# Reading a nanobody interface on an HxlR-type protein

The surface covered by this nanobody is mostly helical and belongs to an HTH HxlR-type domain-containing protein from Actinomycetes. It mixes nonpolar side chains with charged and polar ones. Every complex here is a computer model, so structures and binding outcomes are predictions, not measurements.

Target: MAGACPSRAVLEHVTSKWGSLTLTALSSEPARFGELRRTIGGISEKMLSQTLKSLESDGLVDRRVQSTTPLHVDYALTPSGQTVAQAVRTLVLAVYDVMPEVLKVADSA

Starting nanobody: QVQLVESGGGSVQAGGSLRLSCAASGQIFPNYIFGWFRQAPGKEREGVAALVPREGKTYYADSVKGRFTVSLDNAKNTVYLQMNSLKPEDTALYYCAAGLPLAFLLAGGGDDLYWGQGTQVTVSA

Numbering is sequential along each chain, with no antibody scheme. Every swap is in the binder, and each variant is built on the running best and compared with it.

## Arg54→Gly

True or false: the Arg54→Gly variant would outperform the running best in predicted binding.

Result: False, it is predicted to underperform. In CDR2, Arg54 hydrogen-bonds to the target's Ser27 and Gln86 and lies against its Arg89. The variant cannot be placed reliably, suggesting that those contacts outweigh any repulsion between the arginines.

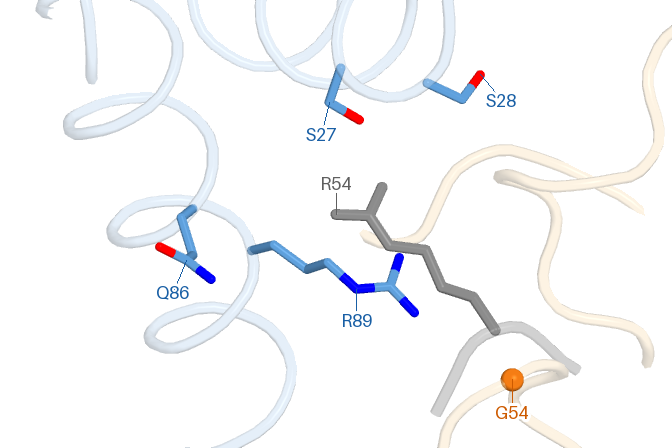
Arg54→Gly near Ser27, Gln86 and Arg89, with the old side chain gray, the new residue orange and target residues blue. In every panel, a dashed line is a polar contact in that particular model; the text follows the consensus of the predictions, so the two can differ.

## Leu105→Glu

Does Leu105→Glu enhance predicted binding?

Result: No, it sharply reduces it. CDR3's Leu105 nestles against the target's Val92, Val95 and Tyr96. Burying a charge in this nonpolar patch is probably costly, and no dependable pose emerges.

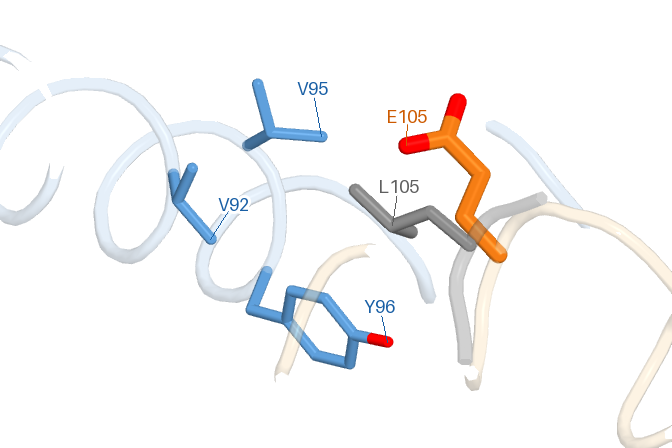
Leu105→Glu beside the target's Val92, Val95 and Tyr96.

## Asn31→Arg and Asp112→Glu

Is the binder expected to bind better with Asn31→Arg and Asp112→Glu?

Result: No, far worse. CDR1's Asn31 hydrogen-bonds to the target's Thr24 backbone, Ser27, Ser28 and Arg89, while CDR3's Asp112 forms a salt bridge with its Lys17. The variant's pose is uncertain. Arginine may be too long for that polar network, but either swap could be responsible.

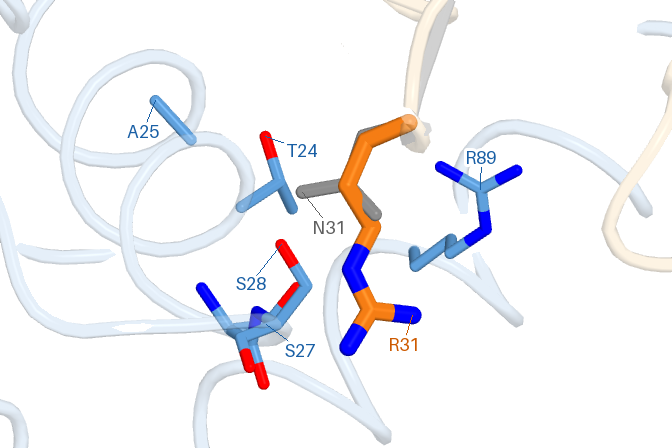
Asn31→Arg among the target's Thr24, Ser27, Ser28 and Arg89.

## Phe29→Leu and Tyr59→Thr

Good or bad for predicted binding: Phe29→Leu with Tyr59→Thr?

Result: Very bad. CDR1's Phe29 rests on the target's Thr39, and CDR2's Tyr59 meets its Tyr96 and hydrogen-bonds to its Asp97. With both rings gone the model finds no convincing placement, and the two effects cannot be separated.

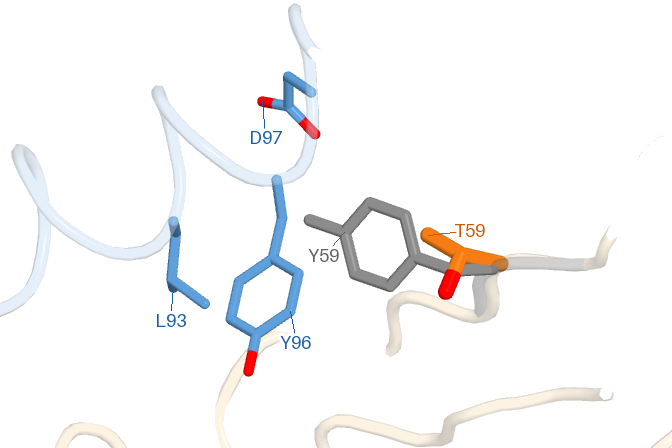
Tyr59→Thr, laid onto the earlier design's pose, near the target's Tyr96 and Asp97.

## Asp112→Asn

True or false: the Asp112→Asn variant would beat the running best in predicted binding.

Result: True, by a wide margin, and it becomes the running best. The salt bridge to the target's Lys17 becomes a hydrogen bond, and asparagine also touches its Trp18 and bonds to its Gly41 backbone. Unlike a charged carboxylate, an amide can both donate and accept hydrogen bonds, which may explain the gain. The binder's Pro101 loses contact with the target's Arg89.

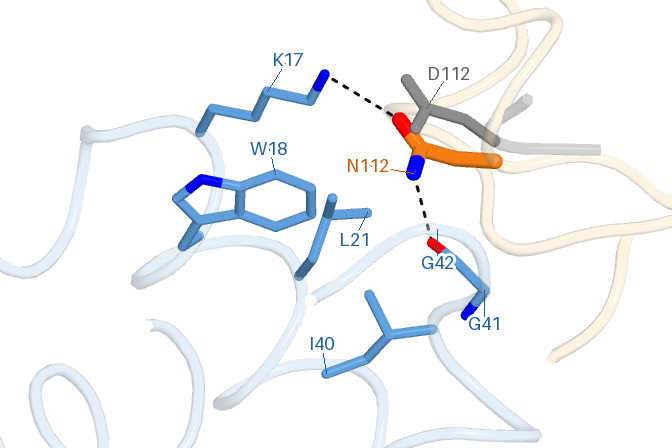
Asp112→Asn beside the target's Lys17, Trp18 and Gly41.

## Val52→Gly

Does Val52→Gly enhance modelled binding?

Result: No, it greatly reduces it. CDR2's Val52 makes a nonpolar contact with the target's Leu93. Glycine presumably leaves a gap and loosens the loop, and the pose becomes unreliable.

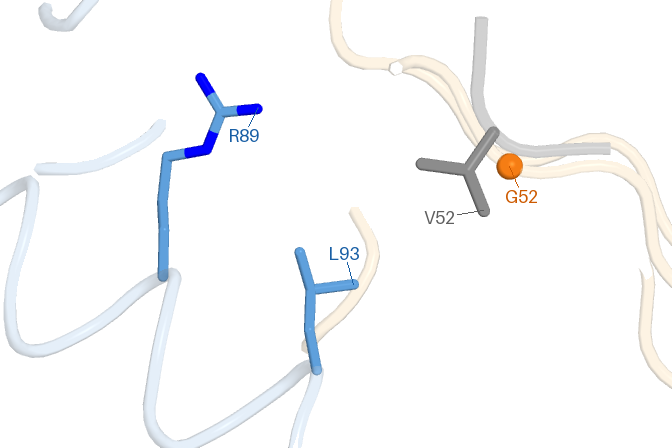
Val52→Gly near the target's Arg89 and Leu93.

## Glu55→Tyr

Is the binder predicted to bind better with Glu55→Tyr?

Result: No, much worse. CDR2's Glu55 lies along the target's Arg89 and Leu93, forming a salt bridge with the arginine. A bulky neutral ring cannot replace that pairing, which may be why no trustworthy pose appears.

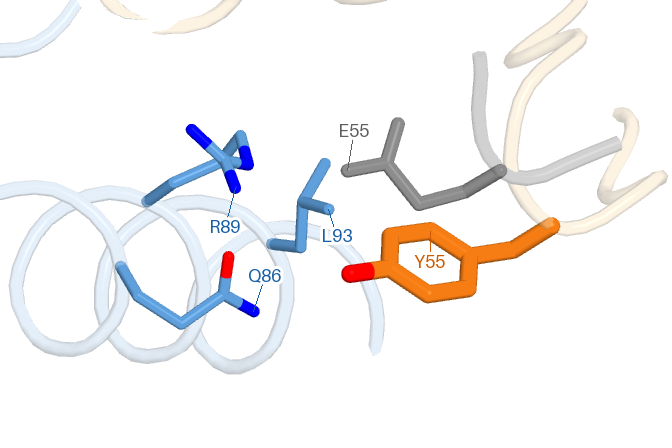
Glu55→Tyr near the target's Gln86, Arg89 and Leu93.

## Glu55→Asp and Pro101→Trp

Good or bad for predicted binding: Glu55→Asp with Pro101→Trp?

Result: Very bad. Aspartate keeps the charge but, one carbon shorter, holds no lasting target contact. In CDR3, tryptophan retains proline's contact with the target's Val92 and adds its Thr24 and Arg89, while the binder's Val52 loses the target's Leu93. Lost reach and added bulk may both contribute.

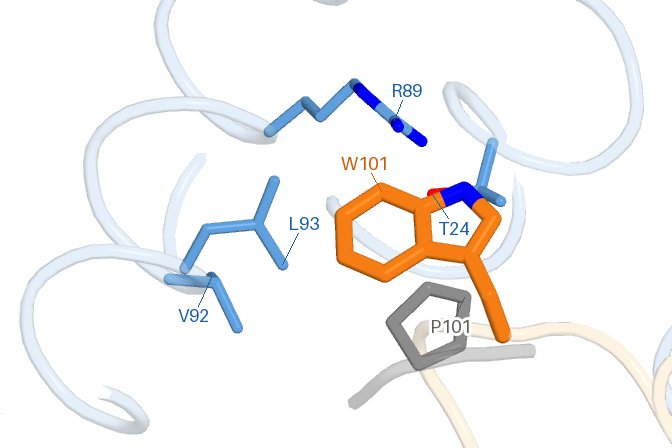
Pro101→Trp among the target's Thr24, Arg89, Val92 and Leu93.

## Phe29→Ser

True or false: the Phe29→Ser variant would outperform the running best in computed binding.

Result: True, and the swap is carried forward. Serine only grazes the target's Thr39, where the ring used to rest, but the binder's Gln27 now reaches the target's Glu35. A small polar side chain may let CDR1 settle closer to this polar edge.

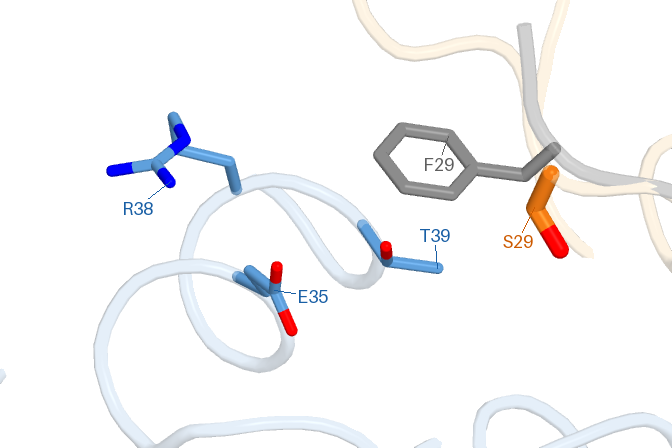
Phe29→Ser near the target's Glu35, Arg38 and Thr39.

## Pro30→Tyr and Asn112→Ile

Do Pro30→Tyr and Asn112→Ile enhance predicted binding?

Result: No, they reduce it. In CDR1, tyrosine merely brushes the target's Ser28, which proline sits against. Isoleucine touches the target's Trp18, Gly41 and Gly42 but cannot make asparagine's hydrogen bonds. Their loss is a plausible cause, though removing proline may also matter.

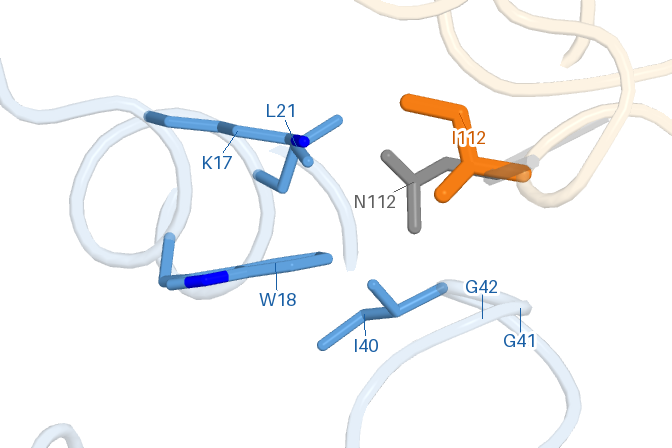
Asn112→Ile beside the target's Lys17, Trp18, Gly41 and Gly42.

## Leu105→Val and Tyr114→Lys

Is the binder expected to bind better with Leu105→Val and Tyr114→Lys?

Result: No, worse. The shorter valine keeps the target's Tyr96 but loses its Val92 and Val95. In CDR3, Lys114 preserves tyrosine's hydrogen bond to the target's Arg38 backbone, while the binder's Gln27 leaves the target's Glu35. An underfilled nonpolar patch could explain the drop, but neither swap is tested alone.

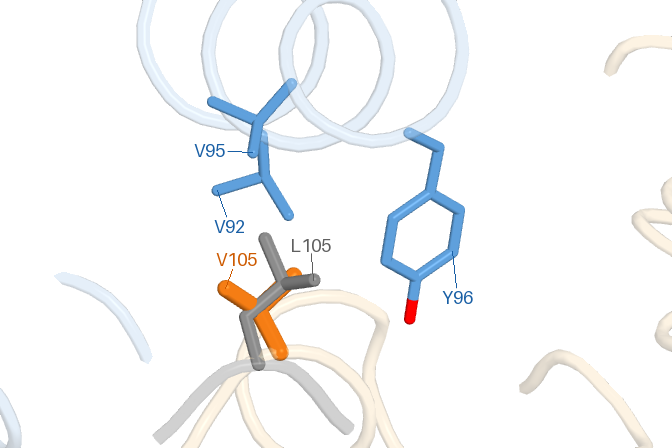
Leu105→Val beside the target's Val92, Val95 and Tyr96.

## Leu113→Ala

Good or bad for predicted binding: Leu113→Ala?

Result: Very bad. Neither residue makes a persistent target contact from this CDR3 position, so direct contacts do not explain it. The binder adopts a different pose, hinting that leucine supports the loop's shape.

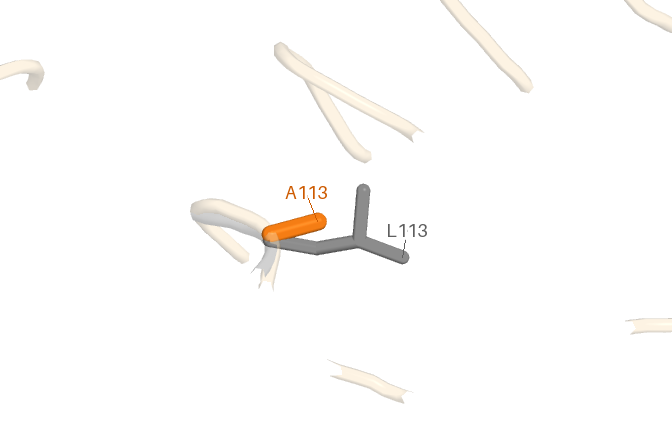
Leu113→Ala, with the old binder laid onto the new pose and no target residue close enough to draw.

## Ile33→Thr and Tyr59→Leu

True or false: the variant with Ile33→Thr and Tyr59→Leu would outperform the running best in predicted binding.

Result: True, and both swaps are kept. In CDR1, threonine retains isoleucine's contact with the target's Tyr96 and adds a hydrogen bond to it. Leu59 gives up the target's Asp97 but stays against Tyr96, which the binder's Val52 now touches too. A closer fit around this ring may be the benefit, though neither swap can claim it alone.

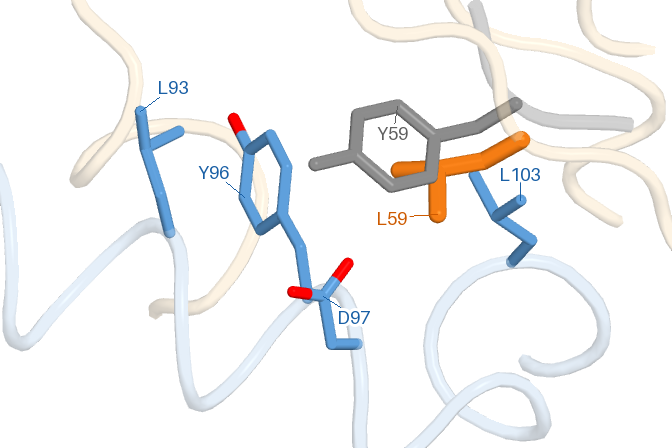
Tyr59→Leu near the target's Leu93, Tyr96 and Asp97.

## Leu105→Asp and Asn112→Ser

Do Leu105→Asp and Asn112→Ser enhance modelled binding?

Result: No, they reduce it steeply. Aspartate loses hold of the target's nonpolar patch, and serine keeps only the bond to its Gly41 backbone. The pose shifts, costing the binder's Asn31 and Thr33 hydrogen bonds. A new salt bridge from the binder's Asp111 to the target's Lys17 apparently cannot compensate.

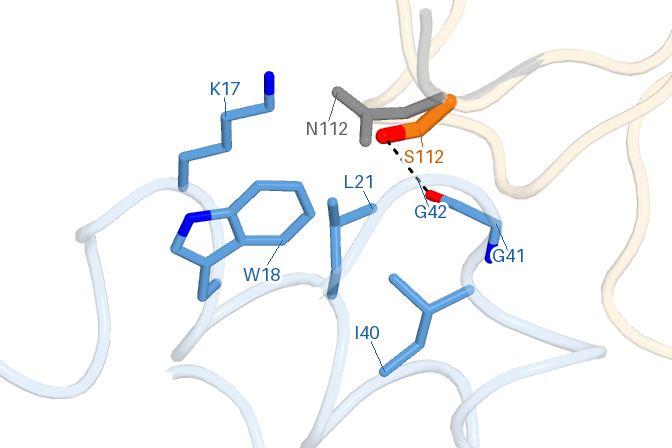
Asn112→Ser beside the target's Lys17, Trp18 and Gly41.

## Ser29→Gly

Is the binder predicted to bind better with Ser29→Gly?

Result: No, far worse. Only a faint contact with the target's Thr39 disappears, too little to explain the drop. Glycine may make CDR1 too flexible.

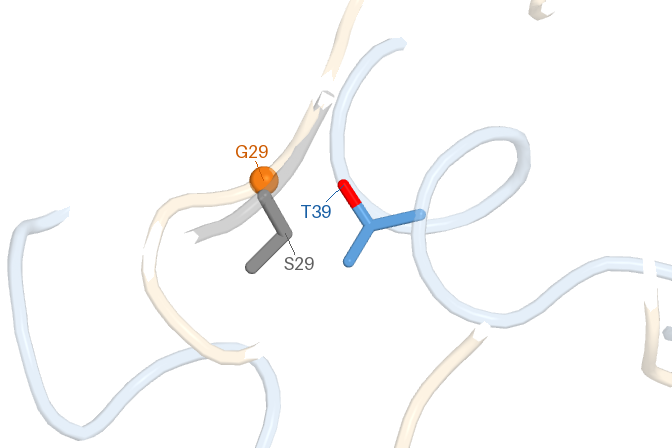
Ser29→Gly near the target's Thr39.

## Arg54→Trp and Lys57→Phe

Good or bad for predicted binding: Arg54→Trp with Lys57→Phe?

Result: Very bad. These CDR2 rings together touch the target's Thr24, Arg89, Val92, Leu93, Tyr96 and Asp97, but the hydrogen bonds to its Ser27 and Gln86 and the salt bridge to Asp97 vanish. The pose moves, and the binder's Thr33 leaves the target's Tyr96. Extra nonpolar contact seems a poor substitute for these polar pairings.

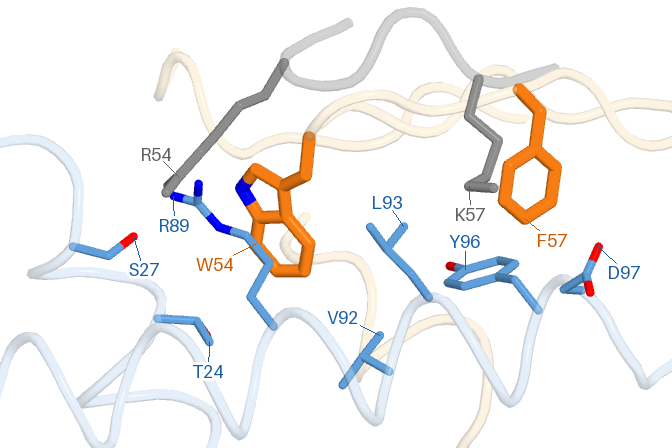
Arg54→Trp and Lys57→Phe among the target's Ser27, Arg89, Leu93, Tyr96 and Asp97.

## What this target wants

The best design overall carries Phe29→Ser, Ile33→Thr, Tyr59→Leu and Asp112→Asn. It has a confidently modelled interface and is predicted to bind far better than the start.

Final nanobody: QVQLVESGGGSVQAGGSLRLSCAASGQISPNYTFGWFRQAPGKEREGVAALVPREGKTLYADSVKGRFTVSLDNAKNTVYLQMNSLKPEDTALYYCAAGLPLAFLLAGGGDNLYWGQGTQVTVSA

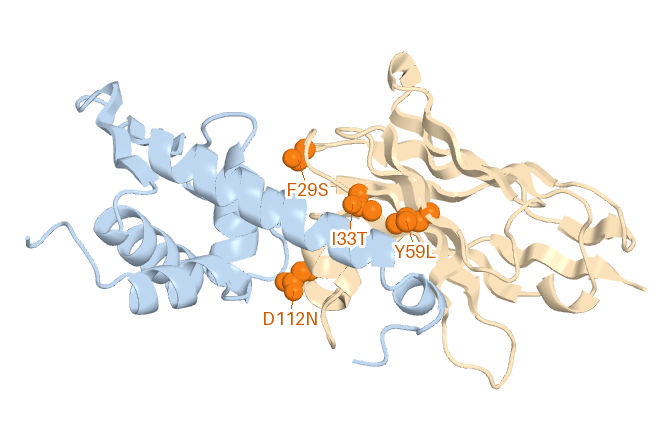
The final complex, with the target pale blue, the binder pale orange and side chains that differ from the start as orange spheres.

The predictions favor a nonpolar center. The binder's Leu105 covers the target's Val92, Val95 and Tyr96, Val52 meets its Leu93, and Leu100 and Leu102 cover its Leu21. The binder's Thr33 and Leu59, favored as a pair, flank the target's Tyr96.

Around that center, they favor polar groups with the right reach: Asn112 for the target's Lys17 and Gly41 backbone, Arg54 for its Ser27 and Gln86, and Glu55 for its Arg89. The binder also keeps Asn31's hydrogen-bond network and Lys57's salt bridge to the target's Asp97, though neither position is tested alone. Position 29 does best with a small polar serine.

The models argue against a negative charge at binder position 105, glycine at 29, 52 or 54, aromatic rings in place of CDR2's charged residues, and trimming Leu113, even though it has no lasting contact with the target.